# Designing a nanobody against YafO

The target is the putative toxin YafO from Gammaproteobacteria.

Target sequence: MPSVELHVSLIEALGQEEAERLKSLFFAYKADHRPETFGRDVPFDWPAHVAQSELRHIHLLSDEQITRYKRLGIRRQIKQTSDMFLVYVQHLTQRHRYLLIAVIPEPAHERCRRQLTRLPGYADIAEAFHSS

Starting nanobody, numbered sequentially along the chain: EVQLQESGGGLVQAGGSLRLSCAASGSISNYLQIGWYRQAPGKQREVVAVILGGGGTWYVDSVKGRFTISRDNAKNTVYLQMNSLKPEDTAVYYCNVFYLTGGGKQEWGKGTLVTVSS

Folding the sequences together gives this model.
């Protein structure tokens, strides 16, 4: 069974209630029940420090985006994109363990390109998690 | 069901200020984010400013330092203070709420027009 932890930075950013909602959705996702709001789930591949940390992000879809993908017949998770990211990491050796770290709001792609200092901080959090 | 209504738009000269309001018709609790978006004629809608459930804020570069998003929980209202307005800020401004209840719901206001003259 998946074990999902919330990093304090996520709780501080969203408040306790909304962080717990993300935790519940993520638990369902790793228990083979993907929420419709969870689209593309891929690692960060740049810069090298971030890529090496094994950080991943899930595209958080709006109901408008979900409706559009259904109308267009786009069913593959990898093709369901948005510009709002849930940042998380899976423990390197204890593969049932996950840490939810942050939400990057729209425009998430641009913020990542221009706010690299936040991603290095998330990478440090991921490295600490791997060592725990 | 939450309905959002923007107000405060209008015609203003470059260098001027406006304050937009976004009032919710029902209680907003447990949201991921509330944001202001804008759409100029012939352009795609773009995000302007966002406030997260815990109070953190984000701005697009073109408005950073000039616009301020804020929230009054007692009034169920979100504001966009727009200072040092430029003609490039001319657009219809929409407020938006994104919340996870019901699988990632998004609610949009109807928009308020801001026109900045030179």
């Amino acid at each position: 069974m998946p074990s999902v932890e919330l990093h304090v930075s996520l709780i501080e950013a969203l408040g306790q209630e909304e962080a717990e909602r993300l935790k519940s959705l993520f638990f369902a996702y790793k228990a083979d029940h993907r929420p419709e709001t969870f689209g593309r789930d891929v690692p960060f591949d740049w810069p090298a420090h971030v890529a090496q940390s094994e950080l991943r992000h899930i595209h958080l879809l709006s109901d408008e985006q979900i409706t559009r993908y259904k109308r267009l017949g786009i069913r593959r998770q990898i093709k369901q994109t948005s510009d709002m990211f849930l940042v998380y990491v899976q423990h390197l050796t204890q593969r049932h363990r996950y840490l939810l770290i942050a939400v990057i709001p729209e425009p998430a792609h641009e913020r990542c390109r221009r706010q690299l200092t936040r991603l290095p901080g998330y990478a440090d959090i991921a490295e600490a998690f791997h060592s725990s | 069901e939450v309905q959002l209504q923007e107000s405060g738009g209008g015609l203003v000269q470059a260098g001027g200020s406006l304050r937009l309001s976004c009032a919710a018709s029902g209680s907003i609790s447990n949201y991921l984010q509330i944001g202001w978006y804008r759409q100029a004629p012939g352009k795609q809608r773009e995000v302007v400013a966002v406030i997260l459930g815990g109070g953190g804020t984000w701005y697009v570069d073109s408005v950073k330092g000039r616009f301020t998003i804020s929230r009054d929980n007692a009034k169920n209202t979100v504001y966009l203070q727009m200072n040092s307005l430029k003609p490039e800020d001319t657009a219809v401004y929409y407020c938006n709420v994104f919340y996870l209840t019901g699988g990632g719901k998004q609610e949009w206001g109807k928009g308020t027009l801001v026109t900045v003259s030179s």

Every structure and binding outcome here comes from computational prediction rather than measurement.

## The CDR loops and the target's hydrophobic side chains

Problem: Do the binder edits L32E and F98W give YafO a stronger partner than the reference, our best design so far (initially the starting nanobody)?

Solution: No, a weaker one is predicted, so the reference stays. In CDR1, L32 packs against the target's L14; in CDR3, F98 lies against its L61, S62 and M84. The mutant has no reliable pose. A charge beside leucine or an oversized ring could be responsible.

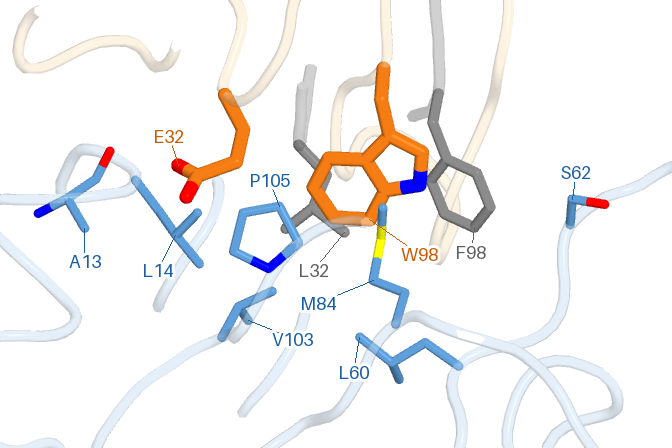
L32E and F98W near the target's L14, S62 and M84, with old side chains gray, new ones orange and target residues blue. In every panel, a dashed line is a polar contact in that particular model; the text goes by what most predictions agree on, which may be fewer bonds.

Problem: What is the verdict on V50L with L100I?

Solution: Unfavourable, with weaker predicted binding. V50 in CDR2 rests on the target's P105, and L100 in CDR3 on its R21, L22 and L25. Both edits preserve hydrophobicity, yet the mutant's placement is uncertain, suggesting that shape matters too.

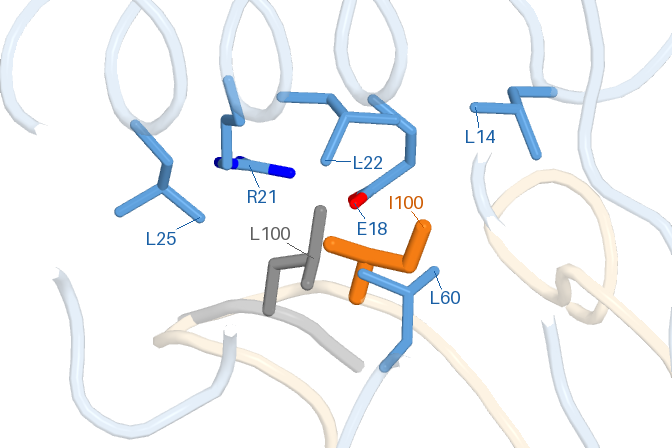
L100I near the target's R21, L22 and L25.

Problem: Does F98I with Y99F improve binding, or is it a liability?

Solution: It is a large predicted liability, and no dependable pose emerges. Binder Y99 only grazes the target's E18, so losing the flat F98 ring against M84 is the likelier cause, though neither edit is isolated.

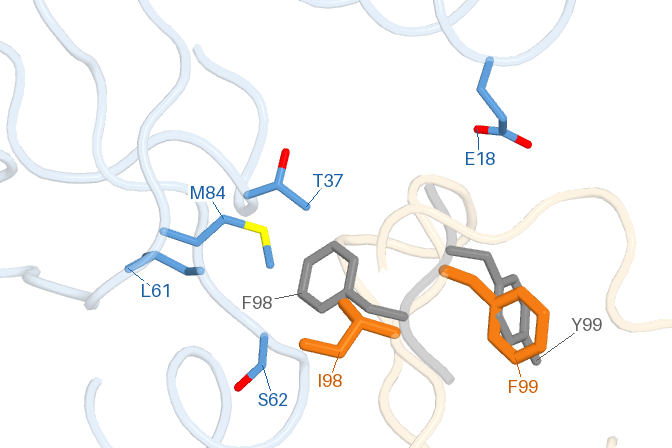
F98I and Y99F with the target's E18, L61, S62 and M84.

Problem: Can you tell whether L32P with G103E improves affinity?

Solution: Predicted affinity drops, and the pose is unresolved. Proline may distort CDR1 where it meets the target's L14. In CDR3, G103 merely brushes the target's T37 and I66, but glutamate could restrict the loop.

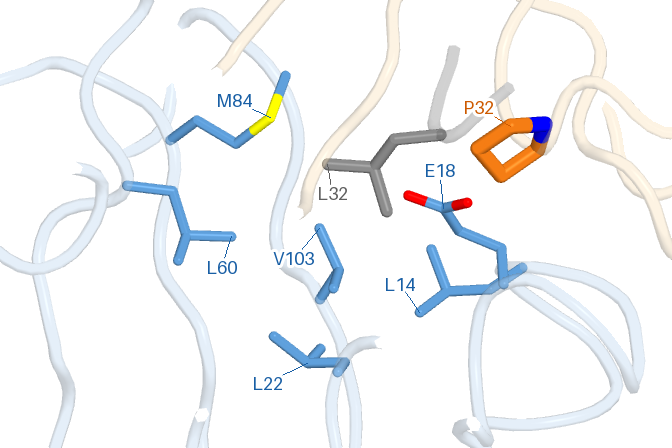
L32P near the target's L14, L60 and M84.

## The target's acidic helix and the surface around L14

Problem: Does Q106T make a stronger partner than the reference?

Solution: Yes, a stronger one is predicted, and this mutant becomes the reference. At the end of CDR3, threonine keeps glutamine's packing on the target's S62 and backbone hydrogen bond to D63, and adds packing on E64. Framework W108 gains a hydrogen bond to that E64, while binder L52 leaves the target's P105. A shorter polar side chain may let the binder settle closer to this helix.

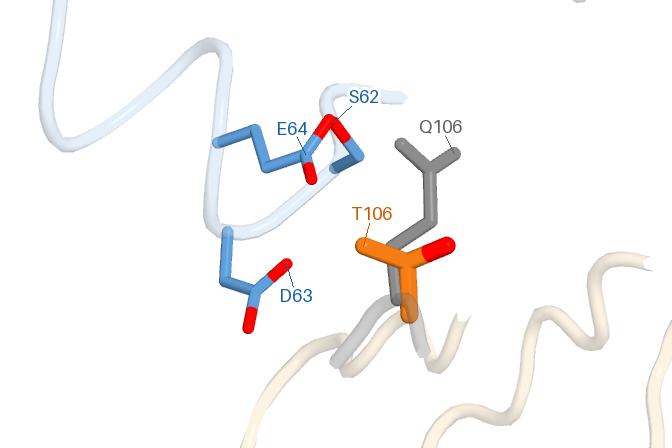
Q106T beside the target's S62, D63 and E64.

Problem: What is the verdict on L32F with G53S?

Solution: Very favourable: predicted binding improves greatly, and both edits join the reference. Where leucine reached only the target's L14, F32 also reaches E18 and the strand residues L60, M84 and V103, apparently filling a hydrophobic hollow. In CDR2, G53 hardly met the target, whereas S53 hydrogen-bonds to its L14 backbone and packs against L14 and E18. Binder L100 and T101 also pick up the target's T37 and R21, respectively. The credit cannot be divided between the edits.

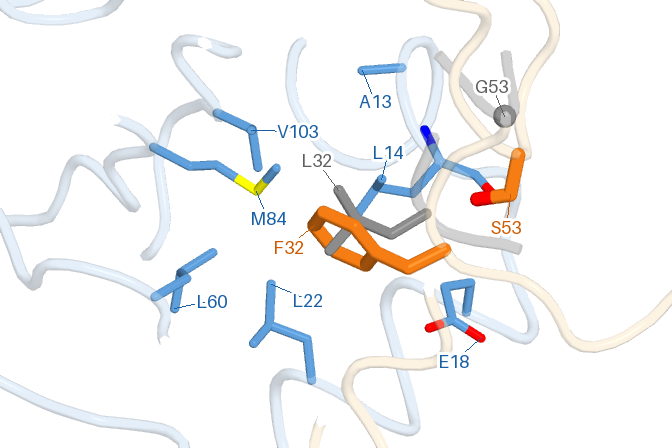
L32F and G53S among the target's L14, E18, L60, M84 and V103.

Problem: Is K105G with T106Q an improvement or a liability?

Solution: A major predicted liability, with no trustworthy pose. In this reference, T106 hydrogen-bonds to the target's D63 through both backbone and side chain, while neighbouring K105 scarcely touches it. Glutamine's return reverses a helpful edit, and glycine may loosen CDR3 while removing a positive charge near an acid.

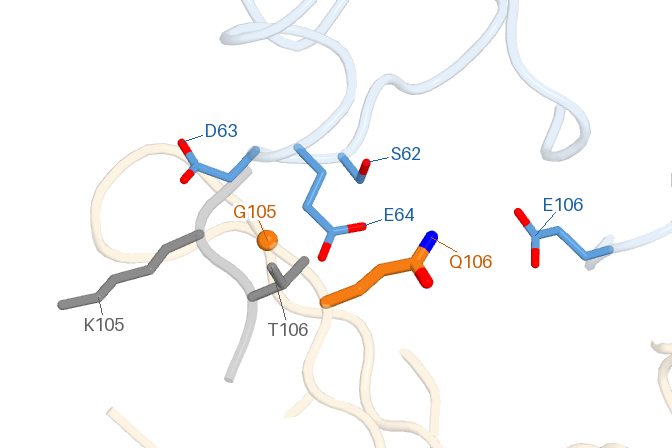
K105G and T106Q near the target's S62, D63 and E64.

Problem: Does Y31L with L100Y raise affinity?

Solution: No, predicted affinity falls sharply, and the mutant cannot be placed reliably. Y31 in CDR1 only skims the target's E18, but L100 now nestles against its L25, T37 and L60. Tyrosine may fit poorly in a space suited to leucine.

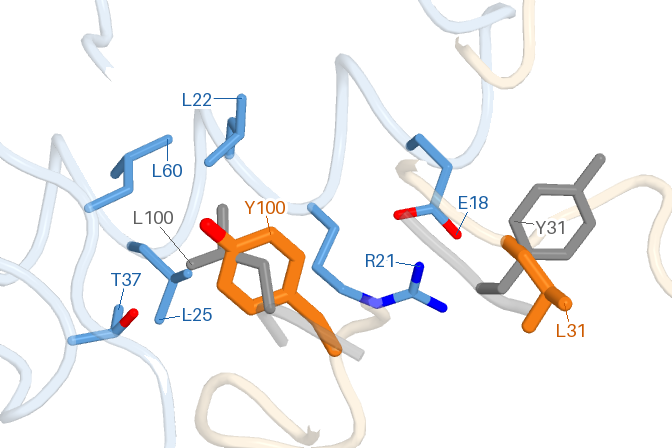
Y31L and L100Y with the target's E18, L25, T37 and L60.

Problem: Does L52Y with T106E give the target a stronger partner?

Solution: No, a far weaker one is predicted. In CDR2, Y52 extends leucine's contact with the target's A13 to L14 and P105. However, the glutamate replacing T106 loses the hydrogen bonds to the target's D63 and sits near both D63 and E64, where like charges probably repel. Binder F32 also loses the target's L60 and M84, and framework Y37 loses its hydrogen bond to the target's E106.

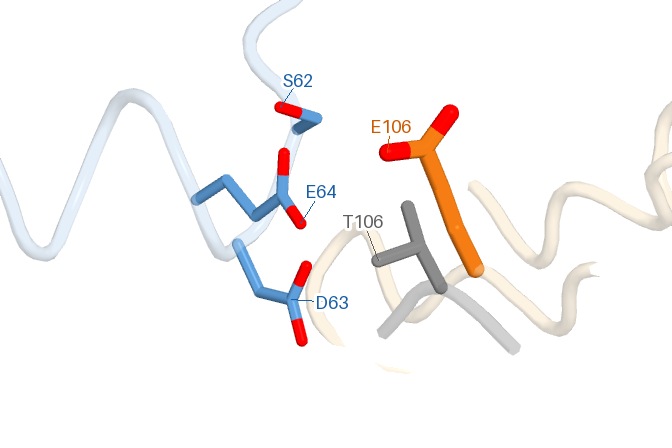
T106E beside the target's S62, D63 and E64.

Problem: What is the verdict on F32I with F98V?

Solution: Very unfavourable, with much weaker predicted binding and no settled pose. Both binder rings pack against the target's M84, and smaller branched side chains probably cannot cover the same surface.

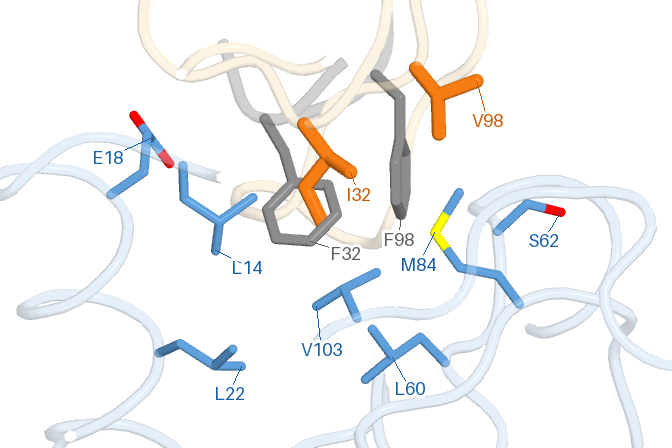
F32I and F98V around the target's L14, L60 and M84.

Problem: Does S53V with F98V help binding or hinder it?

Solution: It is predicted to hinder binding severely, leaving the pose uncertain. Valine lacks the hydroxyl that S53 offers the target's L14 backbone. The F98 ring is also gone again, so the serine's own importance remains unclear.

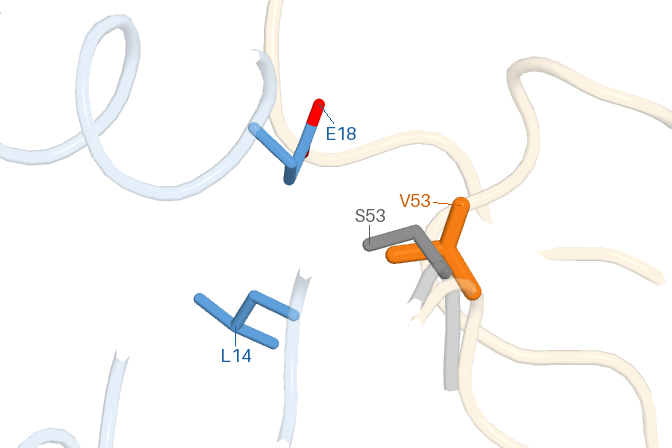
S53V near the target's L14 and E18.

## Backbone contacts and the CDR3 tip

Problem: Can you tell whether S53L with G104A improves affinity?

Solution: Predicted affinity drops steeply, without a credible pose. Leucine replaces the small polar S53 beside the target's L14. G104 makes a backbone-to-backbone hydrogen bond with the target's D63, and even a methyl group might obstruct so close an approach.

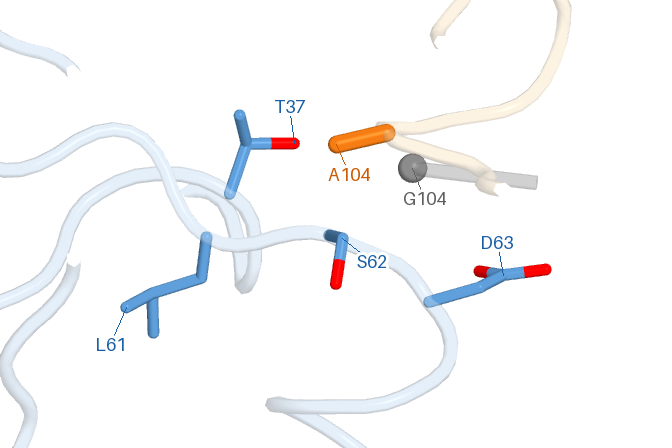
G104A near the target's L61, S62 and D63.

Problem: Does G55P with G103A make a stronger partner?

Solution: No, a much weaker one is predicted. In CDR2, G55 grazed the target's A13, and proline now packs on E12. A103, like the glycine, touches the target only lightly around T37 and I66. Binder G102 gains a backbone hydrogen bond with that T37, while F32 loses the target's E18 and T101 its R21. These shifts do not readily explain so large a loss; backbone strain is one possibility.

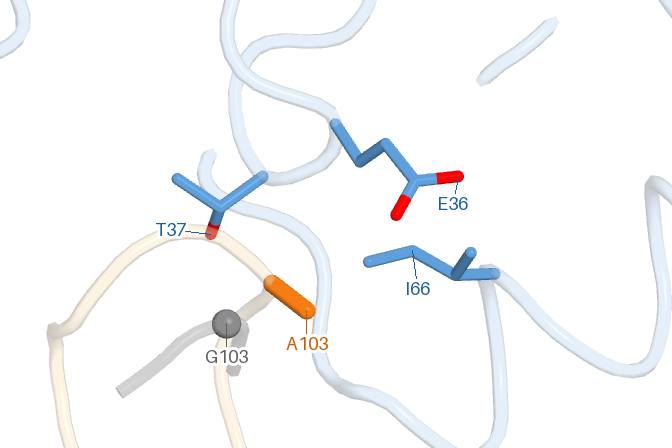
G103A near the target's E36, T37 and I66.

Problem: What is the verdict on Y59K with G102E?

Solution: Favourable: predicted binding improves, and both edits enter the reference. In CDR2, Y59 hardly touched the target's R111, whereas K59 makes a backbone hydrogen bond to it. G102 had no steady contact, but E102 packs on the target's P35 and pairs backbone to backbone with E36 and T37. Binder G103 now pairs with the target's D63 backbone, and T106 packs on S62. Binder L100 trades the target's T37 for R21, while F32 loses E18 and T101 loses R21. The new hydrogen bonds involve backbone, so the benefit may owe more to loop positioning than to charge.

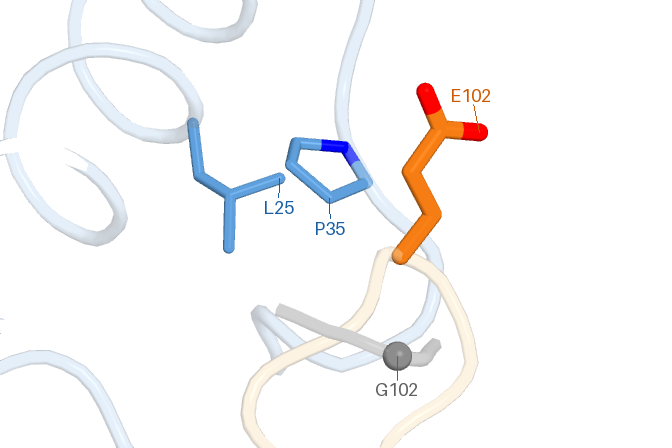
G102E near the target's L25 and P35, with the old binder laid onto the new pose.

## Aromatic rings in CDR2 and CDR3

Problem: Does L52F improve binding, or is it a liability?

Solution: It is a predicted liability. The ring exchanges leucine's contact with the target's A13 for L14, V103 and P105. Meanwhile, binder V47 loses the target's P107, S53 its packing on L14, and L100 its contact with R21. As may have happened with tyrosine here, the extra bulk seems to displace other contacts.

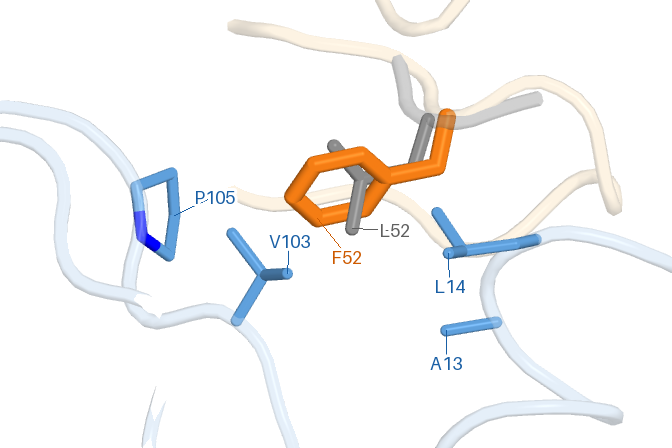
L52F among the target's A13, L14, V103 and P105.

Problem: Does F98Y improve affinity?

Solution: No, predicted affinity is about steady, and the reference keeps F98. Tyrosine retains packing on the target's S62 and M84 and hydrogen-bonds to T37 and the L61 backbone. Those bonds may only repay the cost of stripping water from the hydroxyl.

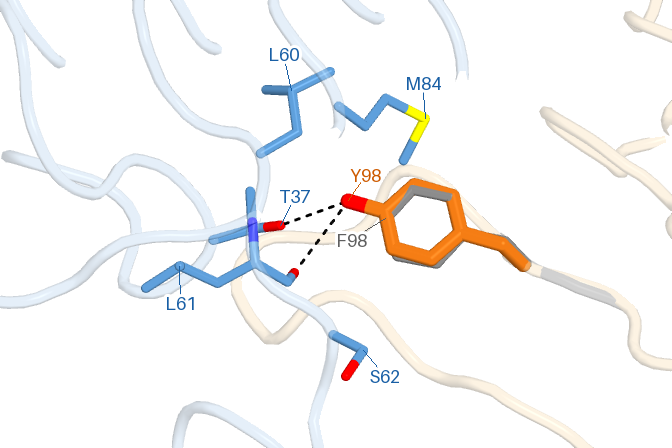
F98Y among the target's T37, L61, S62 and M84.

## What YafO wants from a binder

The best design carries L32F, G53S, Y59K, G102E and Q106T. It has a confidently modelled interface and far stronger predicted binding than the start.

Final sequence: EVQLQESGGGLVQAGGSLRLSCAASGSISNYFQIGWYRQAPGKQREVVAVILSGGGTWKVDSVKGRFTISRDNAKNTVYLQMNSLKPEDTAVYYCNVFYLTEGGKTEWGKGTLVTVSS

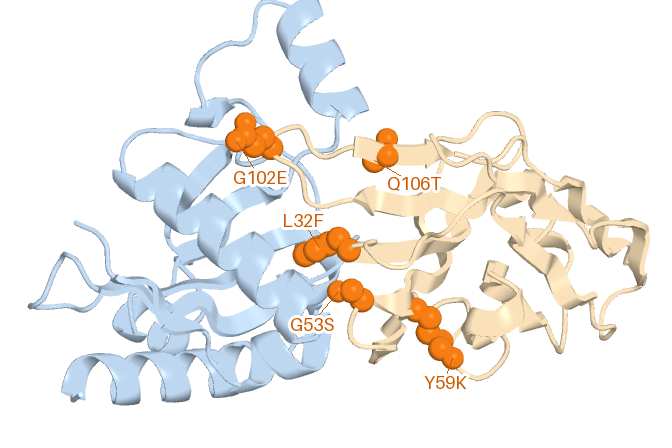
The final complex, with the target pale blue, the binder pale orange and side chains that differ from the start as orange spheres.

The predictions favour a hydrophobic centre: binder F32 against the target's L14, L60, M84 and V103, phenylalanine or tyrosine at binder position 98 beside M84, and leucine at 100 against the helix bearing L22 and L25. In CDR2, they favour leucine at 52 and a small polar serine at 53.

Around this centre, they favour backbone hydrogen bonds, from binder K59 to the target's R111, from E102 to its E36 and T37, and from G103 and G104 to its D63. Compact, neutral T106 suits that acidic helix. The framework contributes too, with Y37 hydrogen-bonding to the target's E106, W108 to its E64, and D61 forming a salt bridge with its R114.

The predictions argue against extra bulk at binder position 52. More tentatively, because these edits came in pairs, they discourage an acid at 106, small branched replacements for the rings at 32 and 98, hydrophobic side chains at 53, and replacing the glycines at 55, 103 and 104.